The starting design was a 114-residue nanobody modelled against a universal stress protein from Cognatishimia.

Target sequence: MYAHILMPVSLDEGADLAPKLAVARQLAGEDARVTLLHVMGNIPEYASSYLPHGYQDETRAQIESALTEIGGSLSNVEGVVLNGKPVQVIPDFARSKDVDCVILSVSPESRRELKSVETIAQLLRQLNCAVHILR

Starting nanobody: QVQLVETGGGLVQPGGSLRLSCTASGFIFRVQEMTWYRQAPGKQRELVAVIFPLRGITNYTDSVRGRFTISRDNTKNMVYLQMNSLKPEDTAVYYCNVYGRDSWGQGTQVTVSS

Co-folded model of the target and the binder:
């Protein structure tokens, strides 16, 4: 059983989250932490000139709230948003927060960054903890 | 999986109006930027409008500014495009999508014919 489970998520992954949450529930030890992590990219170029000050921070807070709500069936869940690239942010977070299991999904036909075989392979080379992969 | 269904297209005379609807499911709608695109025959698909999840922030391509209004209903997971003062140049298949997604539904045909 694991003490800190990390679930990287993309925002267009709604229905796919239920299987990951079910796996997290099964793998979680007593009082385990579960982090739903979204790695946010840069503001789209078409939007950068007209978004008001503070909008990005407000958006981050809303995404964190939505992720925490989605994971609400777990007793100790937190939604977290960090800026950067998944292949850098996910391993850095896992190391710095003592994550002992990462739950990933892979789809050979998916063009989503977090589900691509190439991204999963890069993550596996960098992660030093258990990895549970759903197909 | 992301599912987006466009409806409300049709045939209309120049100067007329149509309201397109998009029903969304399979993703976290309330935190996503939503878009309308259109594709006329023989042309590339072009962005028409975008609506952001917070504060009612929107933007439009210049050719429709002032005539089209994008809106959303986060409780119903719906996106709308109100199209007024339609011109023959607005004739196209209209698509709803999540910003940055490169997979498309069937769209809804809008034809403006005199």
């Amino acid at each position: 059983m694991y003490a800190h489970i990390l679930m990287p998520v993309s925002l267009d992954e709604g229905a796919d989250l239920a299987p990951k949450l079910a796996v997290a529930r099964q793998l979680a030890g007593e009082d385990a932490r579960v982090t739903l992590l979204h790695v946010m990219g840069n503001i789209p170029e078409y939007a950068s000139s007209y978004l008001p000050h503070g909008y990005q921070d407000e958006t981050r807070a809303q995404i964190e709230s939505a992720l925490t709500e989605i994971g609400g069936s777990l007793s100790n869940v937190e939604g977290v948003v960090l800026n950067g690239k998944p292949v850098q942010v996910i391993p850095d977070f896992a190391r710095s927060k003592d994550v002992d299991c990462v739950i990933l999904s892979v789809s050979p036909e998916s063009r989503r960054e977090l589900k691509s075989v190439e991204t999963i392979a890069q993550l596996l080379r960098q992660l030093n903890c258990a990895v549970h992969i759903l197909r | 999986q992301v599912q987006l269904v466009e409806t409300g297209g049709g045939l209309v005379q120049p100067g007329g109006s149509l309201r397109l609807s998009c029903t969304a499911s399979g993703f976290i709608f309330r935190v996503q930027e939503m878009t309308w695109y259109r594709q006329a025959p023989g042309k590339q698909r072009e962005l028409v409008a975008v609506i952001f999840p917070l504060r009612g922030i929107t933007n439009y391509t210049d050719s429709v500014r002032g005539r089209f209004t994008i809106s959303r209903d986060n409780t119903k997971n719906m996106v709308y495009l109100q199209m007024n003062s339609l011109k023959p140049e607005d004739t196209a298949v209209y698509y709803c999508n999540v910003y940055g997604r490169d997979s498309w539904g069937q769209g809804t045909q809008v034809t403006v014919s005199s």

Residues are numbered sequentially along each chain, without an antibody numbering scheme. Every structure and binding outcome here was computed; none was measured.

The binder's CDR1 lay across the target's L11–D12 loop and a neighbouring helix. Binder I28 formed a backbone hydrogen bond with target L11, V31 rested against target L11 and I63, and R30 formed a salt bridge with target E69. CDR2 covered a tyrosine-rich patch: binder F52 sat among target Y46, Y50 and Y55, and R55 paired with target E58. In CDR3, Y99 touched target P44 and Y46. Each variant was built on, and compared with, the best design up to that point, called the baseline.

## Variant 1: position 33

I'd call E33→D neutral for predicted binding. In CDR1, glutamate had only grazed target Y46, whereas the shorter aspartate hydrogen-bonded to it with the same charge. The new bond brought no clear advantage, and the starting design remained the baseline.

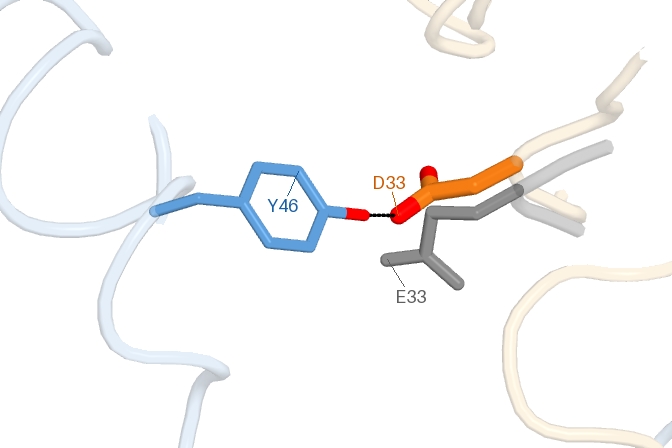
E33→D beside target Y46, with the old side chain in gray, the new one in orange and target residues in blue. In every panel, a dashed line is a polar contact in that particular model; the text counts only contacts that most of the models share.

## Variant 2: positions 54 and 99

The L54→V/Y99→E variant was predicted to bind about as well as the baseline. In CDR2, valine kept leucine's contacts with target Y55, E58 and T59 but gave up Q62 and the hydrogen bond to Y55. Glutamate still touched target P44 and Y46. Binder R101 gained a salt bridge with target D12 but approached the like-charged target R112, and binder Q32 lost its hydrogen bond to target L11. Gains and losses may have cancelled; neither change was kept.

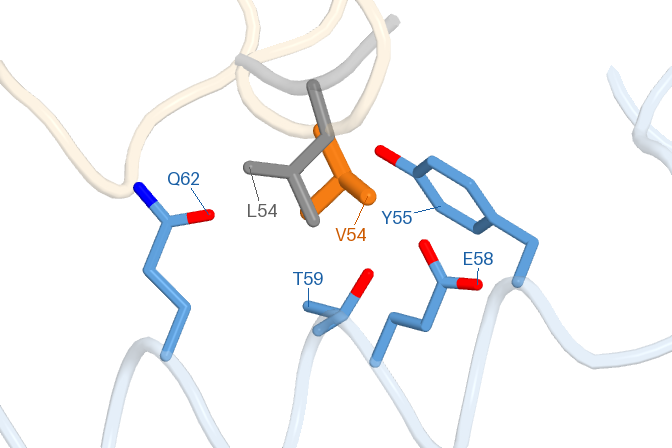
L54→V with target Y55, E58, T59 and Q62.

## Variant 3: positions 32, 54 and 100

With Q32→R/L54→V/G100→D, the binder was predicted to bind more strongly than the baseline. Arginine in CDR1 stayed against target L11 and traded glutamine's hydrogen bond for a salt bridge with target D12. V54 again touched target Y55, E58 and T59, while CDR3 position 100 had no lasting contact before or after. Binder R30 also gained a backbone hydrogen bond to target Q62. Pairing a positive charge with the acidic loop was a plausible benefit, though no change was isolated. All three entered the baseline.

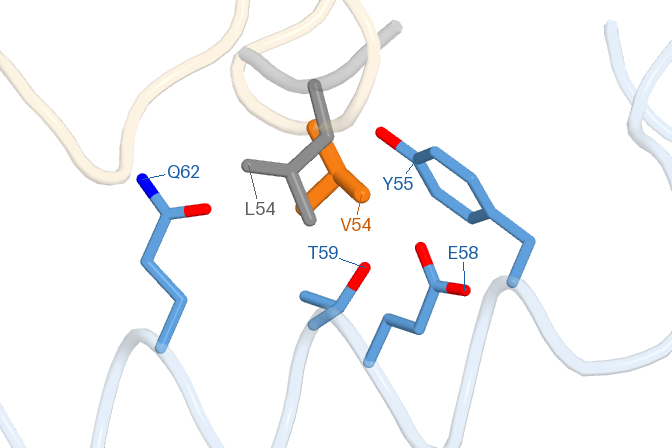
L54→V alongside target Y55, E58, T59 and Q62.

## Variant 4: positions 54 and 59

V54→K/N59→T pushed predicted binding sharply downward. Valine had rested against the target's Y55–T59 stretch of helix, and asparagine against target Y50. The variant could not be placed reliably, so its contacts were unknown. A long, charged lysine may have fitted poorly in valine's space, but threonine could also have contributed. The baseline stood.

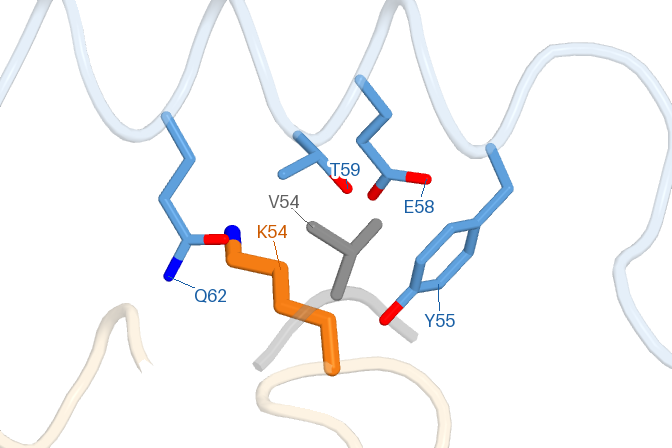
V54→K near target Y55, E58, T59 and Q62.

## Variant 5: position 30

R30→F left the binder much weaker in the prediction and was dropped. Phenylalanine preserved the backbone hydrogen bond to target Q62 and the contact with A66, but an uncharged ring could not replace arginine's salt bridge to target E69. As this was the only change, that charge pair probably mattered a great deal.

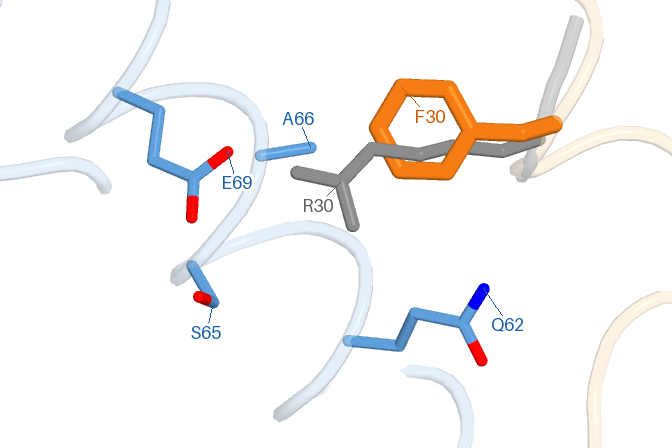
R30→F with target Q62, S65, A66 and E69.

## Variant 6: positions 28 and 55

I'd call I28→Y/R55→I a heavy loser for predicted binding. Binder I28 had nestled against target L11 and I70, while R55 had touched target P52 and paired with E58. No dependable binding position emerged. Tyrosine may have crowded the hydrophobic site, and isoleucine could not form the salt bridge, but their effects were inseparable. Neither was kept.

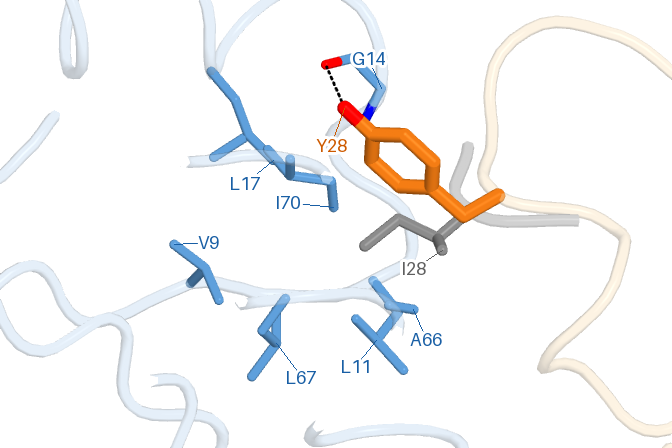
I28→Y among target L11, G14, L17, L67 and I70.

## Variant 7: positions 31 and 99

The V31→I/Y99→H variant was a weaker predicted binder than the baseline and was set aside. Isoleucine added target A66 to valine's contacts with L11, Q62 and I63, and histidine retained tyrosine's contacts with target P44 and Y46. However, binder I28 and R30 lost their backbone hydrogen bonds to target L11 and Q62, respectively. The extra methyl group may have nudged CDR1 out of place, though histidine's role was unresolved.

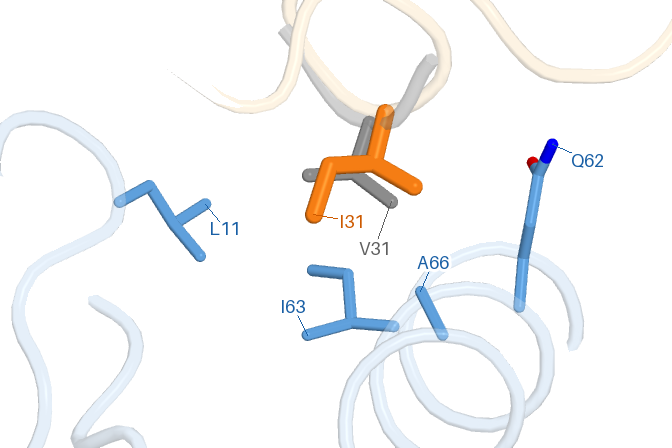
V31→I with target L11, Q62, I63 and A66.

## Variant 8: positions 30, 32 and 53

With R30→D/R32→N/P53→T, the binder was expected to bind more weakly than the baseline. It docked differently, without the arginine salt bridges to target E69 and D12. D30 now touched target P86, and N32 met target S10, H38 and the V39 backbone. CDR2 position 53, formerly just brushing target Y55 and Q62, lay against S10 and L11. Removing positive charge from an acidic site may have driven the move. The baseline was unchanged.

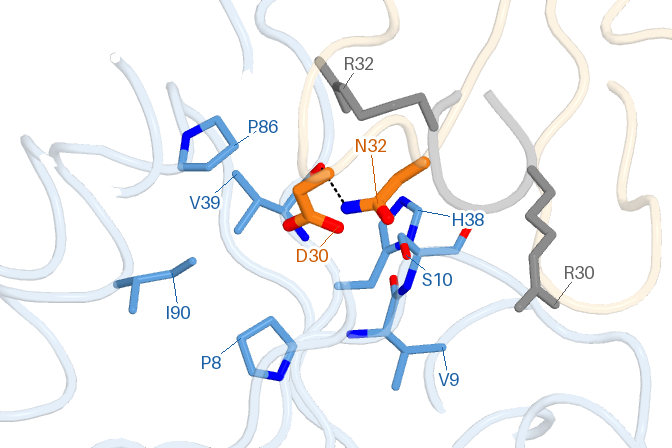
R30→D and R32→N near target S10, H38, V39 and P86, with the old binder laid onto the new pose.

## Variant 9: position 54

V54→P moved predicted binding downward and was discarded. Proline still touched target Y55 and E58 but no longer T59, and binder I57 lost contact with target Y55. Proline's ring restricts the backbone, so it may have bent CDR2 slightly away from the helix.

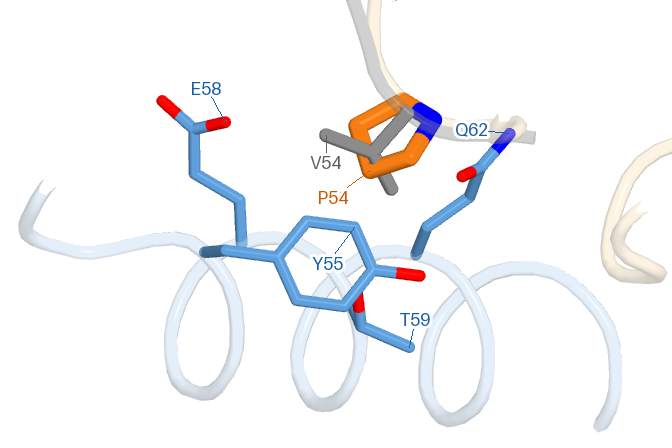
V54→P beside target Y55, E58, T59 and Q62.

## Variant 10: positions 30 and 31

R30→K/V31→Y made the binder far weaker in the model. The prediction settled on no reliable arrangement. Lysine preserved the charge that had paired with target E69, though with shorter reach, while tyrosine brought a large ring to valine's spot against target L11, Q62 and I63. Crowding seemed plausible, but lysine could not be cleared. Both changes were dropped.

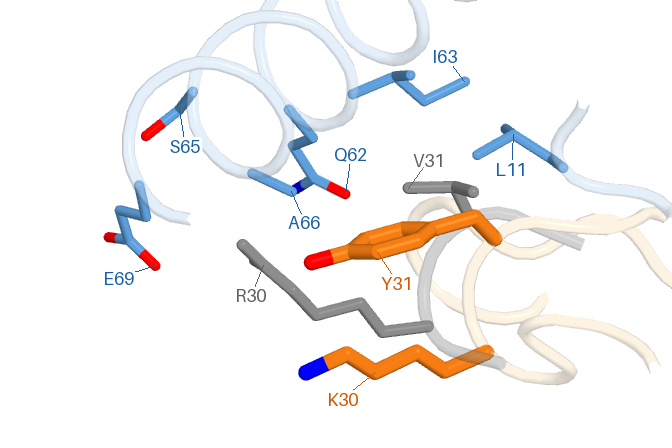
R30→K and V31→Y near target L11, Q62, I63, A66 and E69.

## Variant 11: positions 31 and 55

I'd call V31→Q/R55→K a major setback for predicted binding. The binder shifted to a different pose. Position 31 left target L11, Q62 and I63 for S10, and K55 paired with target E69 where arginine had paired with E58. Polar glutamine probably suited the hydrophobic spot poorly, although it was not tested alone. The baseline held.

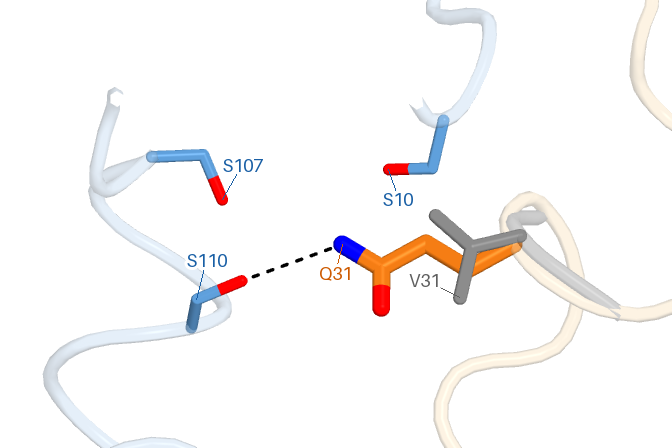
V31→Q near target S10, S107 and S110, with the old binder laid onto the new pose.

## Variant 12: positions 33 and 53

The E33→D/P53→I variant was a much stronger predicted binder than the baseline. Where glutamate had made no lasting contact, aspartate hydrogen-bonded to target Y46 and Y55. Where proline had skimmed the surface, isoleucine lay against target T59 and Q62, and its backbone hydrogen-bonded to Q62 as binder R30 lost its own bond there. Binder T35 also reached target Y46, and R55 bonded to the target's H53 backbone.

Isoleucine offers more nonpolar surface than proline and frees a backbone NH. Since E33→D alone had been neutral on the starting design, the gain probably needed I53, perhaps together with D33. Both joined the baseline.

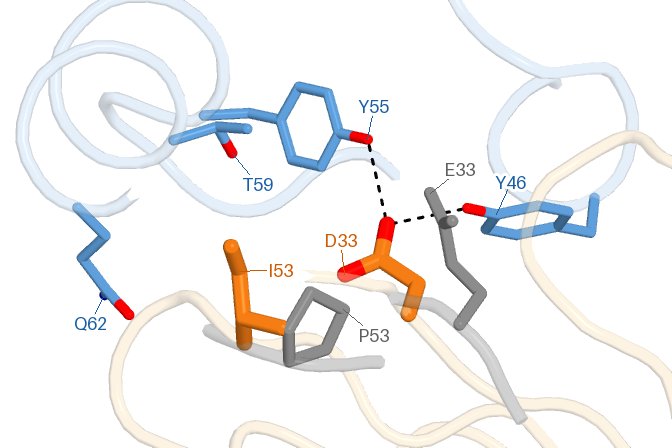
E33→D and P53→I with target Y46, Y55, T59 and Q62.

## Variant 13: position 54

With V54→L, the binder was predicted to bind far more weakly than the baseline. Leucine touched target Y55 and E58 but lost T59. Binder D33 came away from target Y46, and F52 exchanged target P52 for L51. Leucine had been the starting residue, but with I53 now beside it, its extra length apparently disturbed the surrounding fit. Valine stayed.

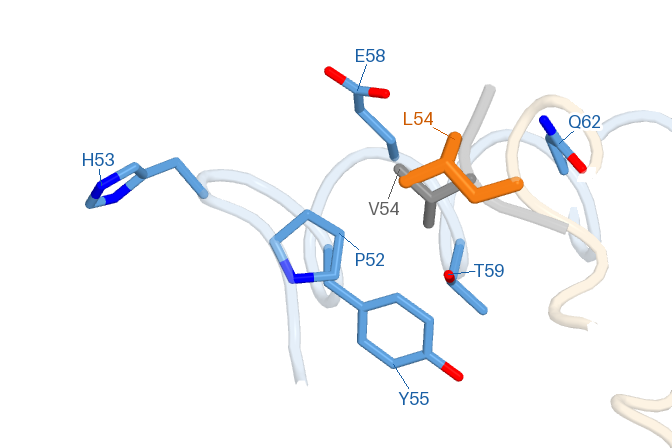
V54→L with target P52, Y55, E58 and T59.

## Variant 14: positions 52, 57 and 99

F52→V/I57→M/Y99→I drove predicted binding steeply downward. Valine kept target P52 and Y55 but lost phenylalanine's contacts with Y46, A47 and Y50. M57 lost target Y50, and I99 touched target L51 instead of P44 and Y46. Binder D33 and T35 also separated from target Y46. Removing the ring from the middle of the tyrosine patch was a likely cause, though not an isolated one. None was carried forward.

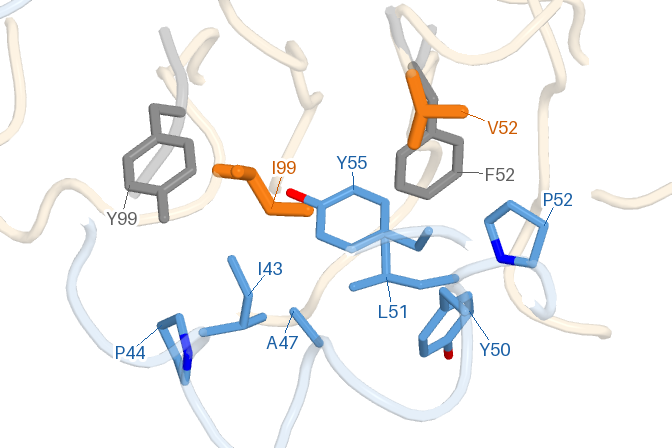
F52→V and Y99→I near target P44, A47, Y50, L51, P52 and Y55.

## Variant 15: position 99

Y99→E left the binder stronger in the prediction and entered the baseline. Glutamate gave up target P44 but stayed against Y46. Binder D100 now reached target Y46 too, V54 gained target P52, and R32 hydrogen-bonded to the target's L11 backbone. Glutamate formed no salt bridge, so the benefit may have come from neighbours settling closer. The same change had shown no net gain alongside L54→V in variant 2, suggesting that context mattered.

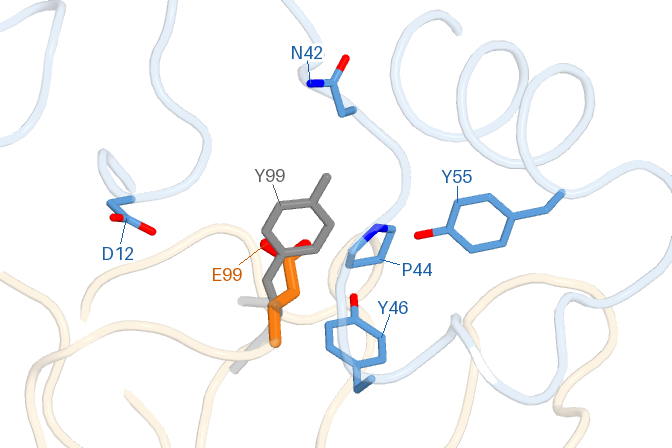
Y99→E with target D12, N42, P44, Y46 and Y55.

## Variant 16: position 54

I'd call V54→L, now on the E99 baseline, a large loss for predicted binding. Leucine kept target Y55 and E58 but lost P52. Binder F52 again swapped target P52 for L51, and T35 and framework residue L47 parted from target Y46. As in variant 13, a slightly larger side chain seemed to loosen contacts well beyond its own site. Valine was retained.

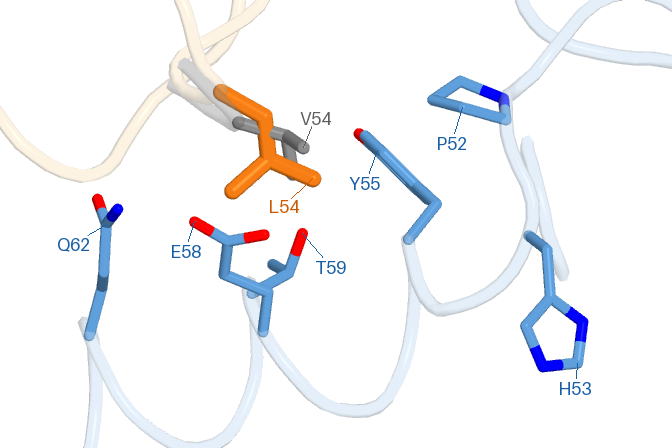
V54→L beside target P52, H53, Y55 and E58.

## Variant 17: positions 26, 55 and 57

The G26→L/R55→F/I57→V variant was a far weaker predicted binder than the baseline. In CDR1, leucine lost glycine's backbone hydrogen bond to target G14. Phenylalanine spread over target P52, G54, Y55 and E58, but without arginine's salt bridge to E58 or its bond to the H53 backbone. V57 kept target Y50 and P52. The pose slid, pulling binder I28 from target L11 and I70. Losing polar anchors in both loops may have outweighed the added ring contacts, and the variant was dropped.

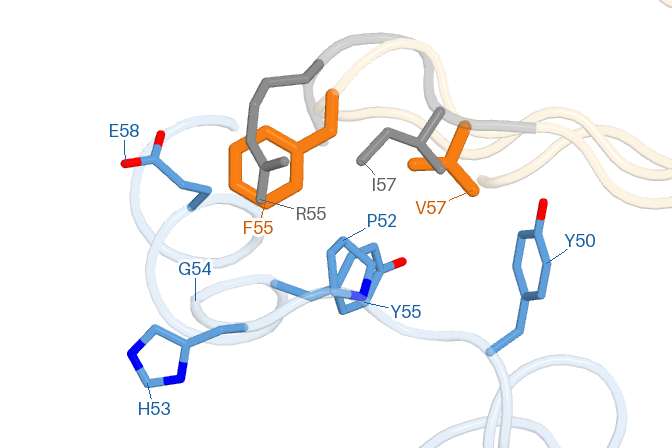
R55→F and I57→V with target Y50, P52, H53, Y55 and E58.

## The final design and what the target favors

The best design was variant 15, carrying Q32→R/E33→D/P53→I/L54→V/Y99→E/G100→D. It was predicted to bind far more strongly than the start, with a confidently modelled interface.

Final nanobody: QVQLVETGGGLVQPGGSLRLSCTASGFIFRVRDMTWYRQAPGKQRELVAVIFIVRGITNYTDSVRGRFTISRDNTKNMVYLQMNSLKPEDTAVYYCNVEDRDSWGQGTQVTVSS

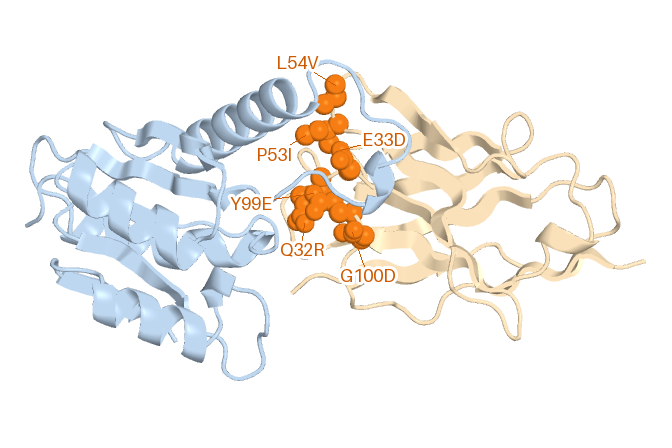
The final complex, with the target in pale blue, the binder in pale orange and side chains that differ from the start as orange spheres.

Along CDR1, the predictions favored positive charges flanking a compact hydrophobic core: binder R30 for target E69, R32 for target D12, and I28 and V31 against target L11, I70 and I63. Backbone hydrogen bonds from binder G26 and I28 held the loop alongside. R30 had the clearest support, since it was the only one of these replaced alone.

At the tyrosine patch, they favored an aromatic binder F52, a short hydrogen-bond acceptor at 33 for target Y46 and Y55, and E99 over tyrosine beside target Y46. Along the adjoining helix, they favored nonpolar I53 against target T59 and Q62, a small branched V54, and R55 to pair with target E58.

The models argued against an uncharged ring at binder position 30, proline at 54, and leucine at 54 once I53 was present. With less certainty, because the changes came in groups, they also disfavored enlarging 26, 28 or 31, making 31 polar, shrinking F52 or replacing R55. Overall, they favored side chains that fitted without displacing the neighbouring salt bridges and hydrogen bonds.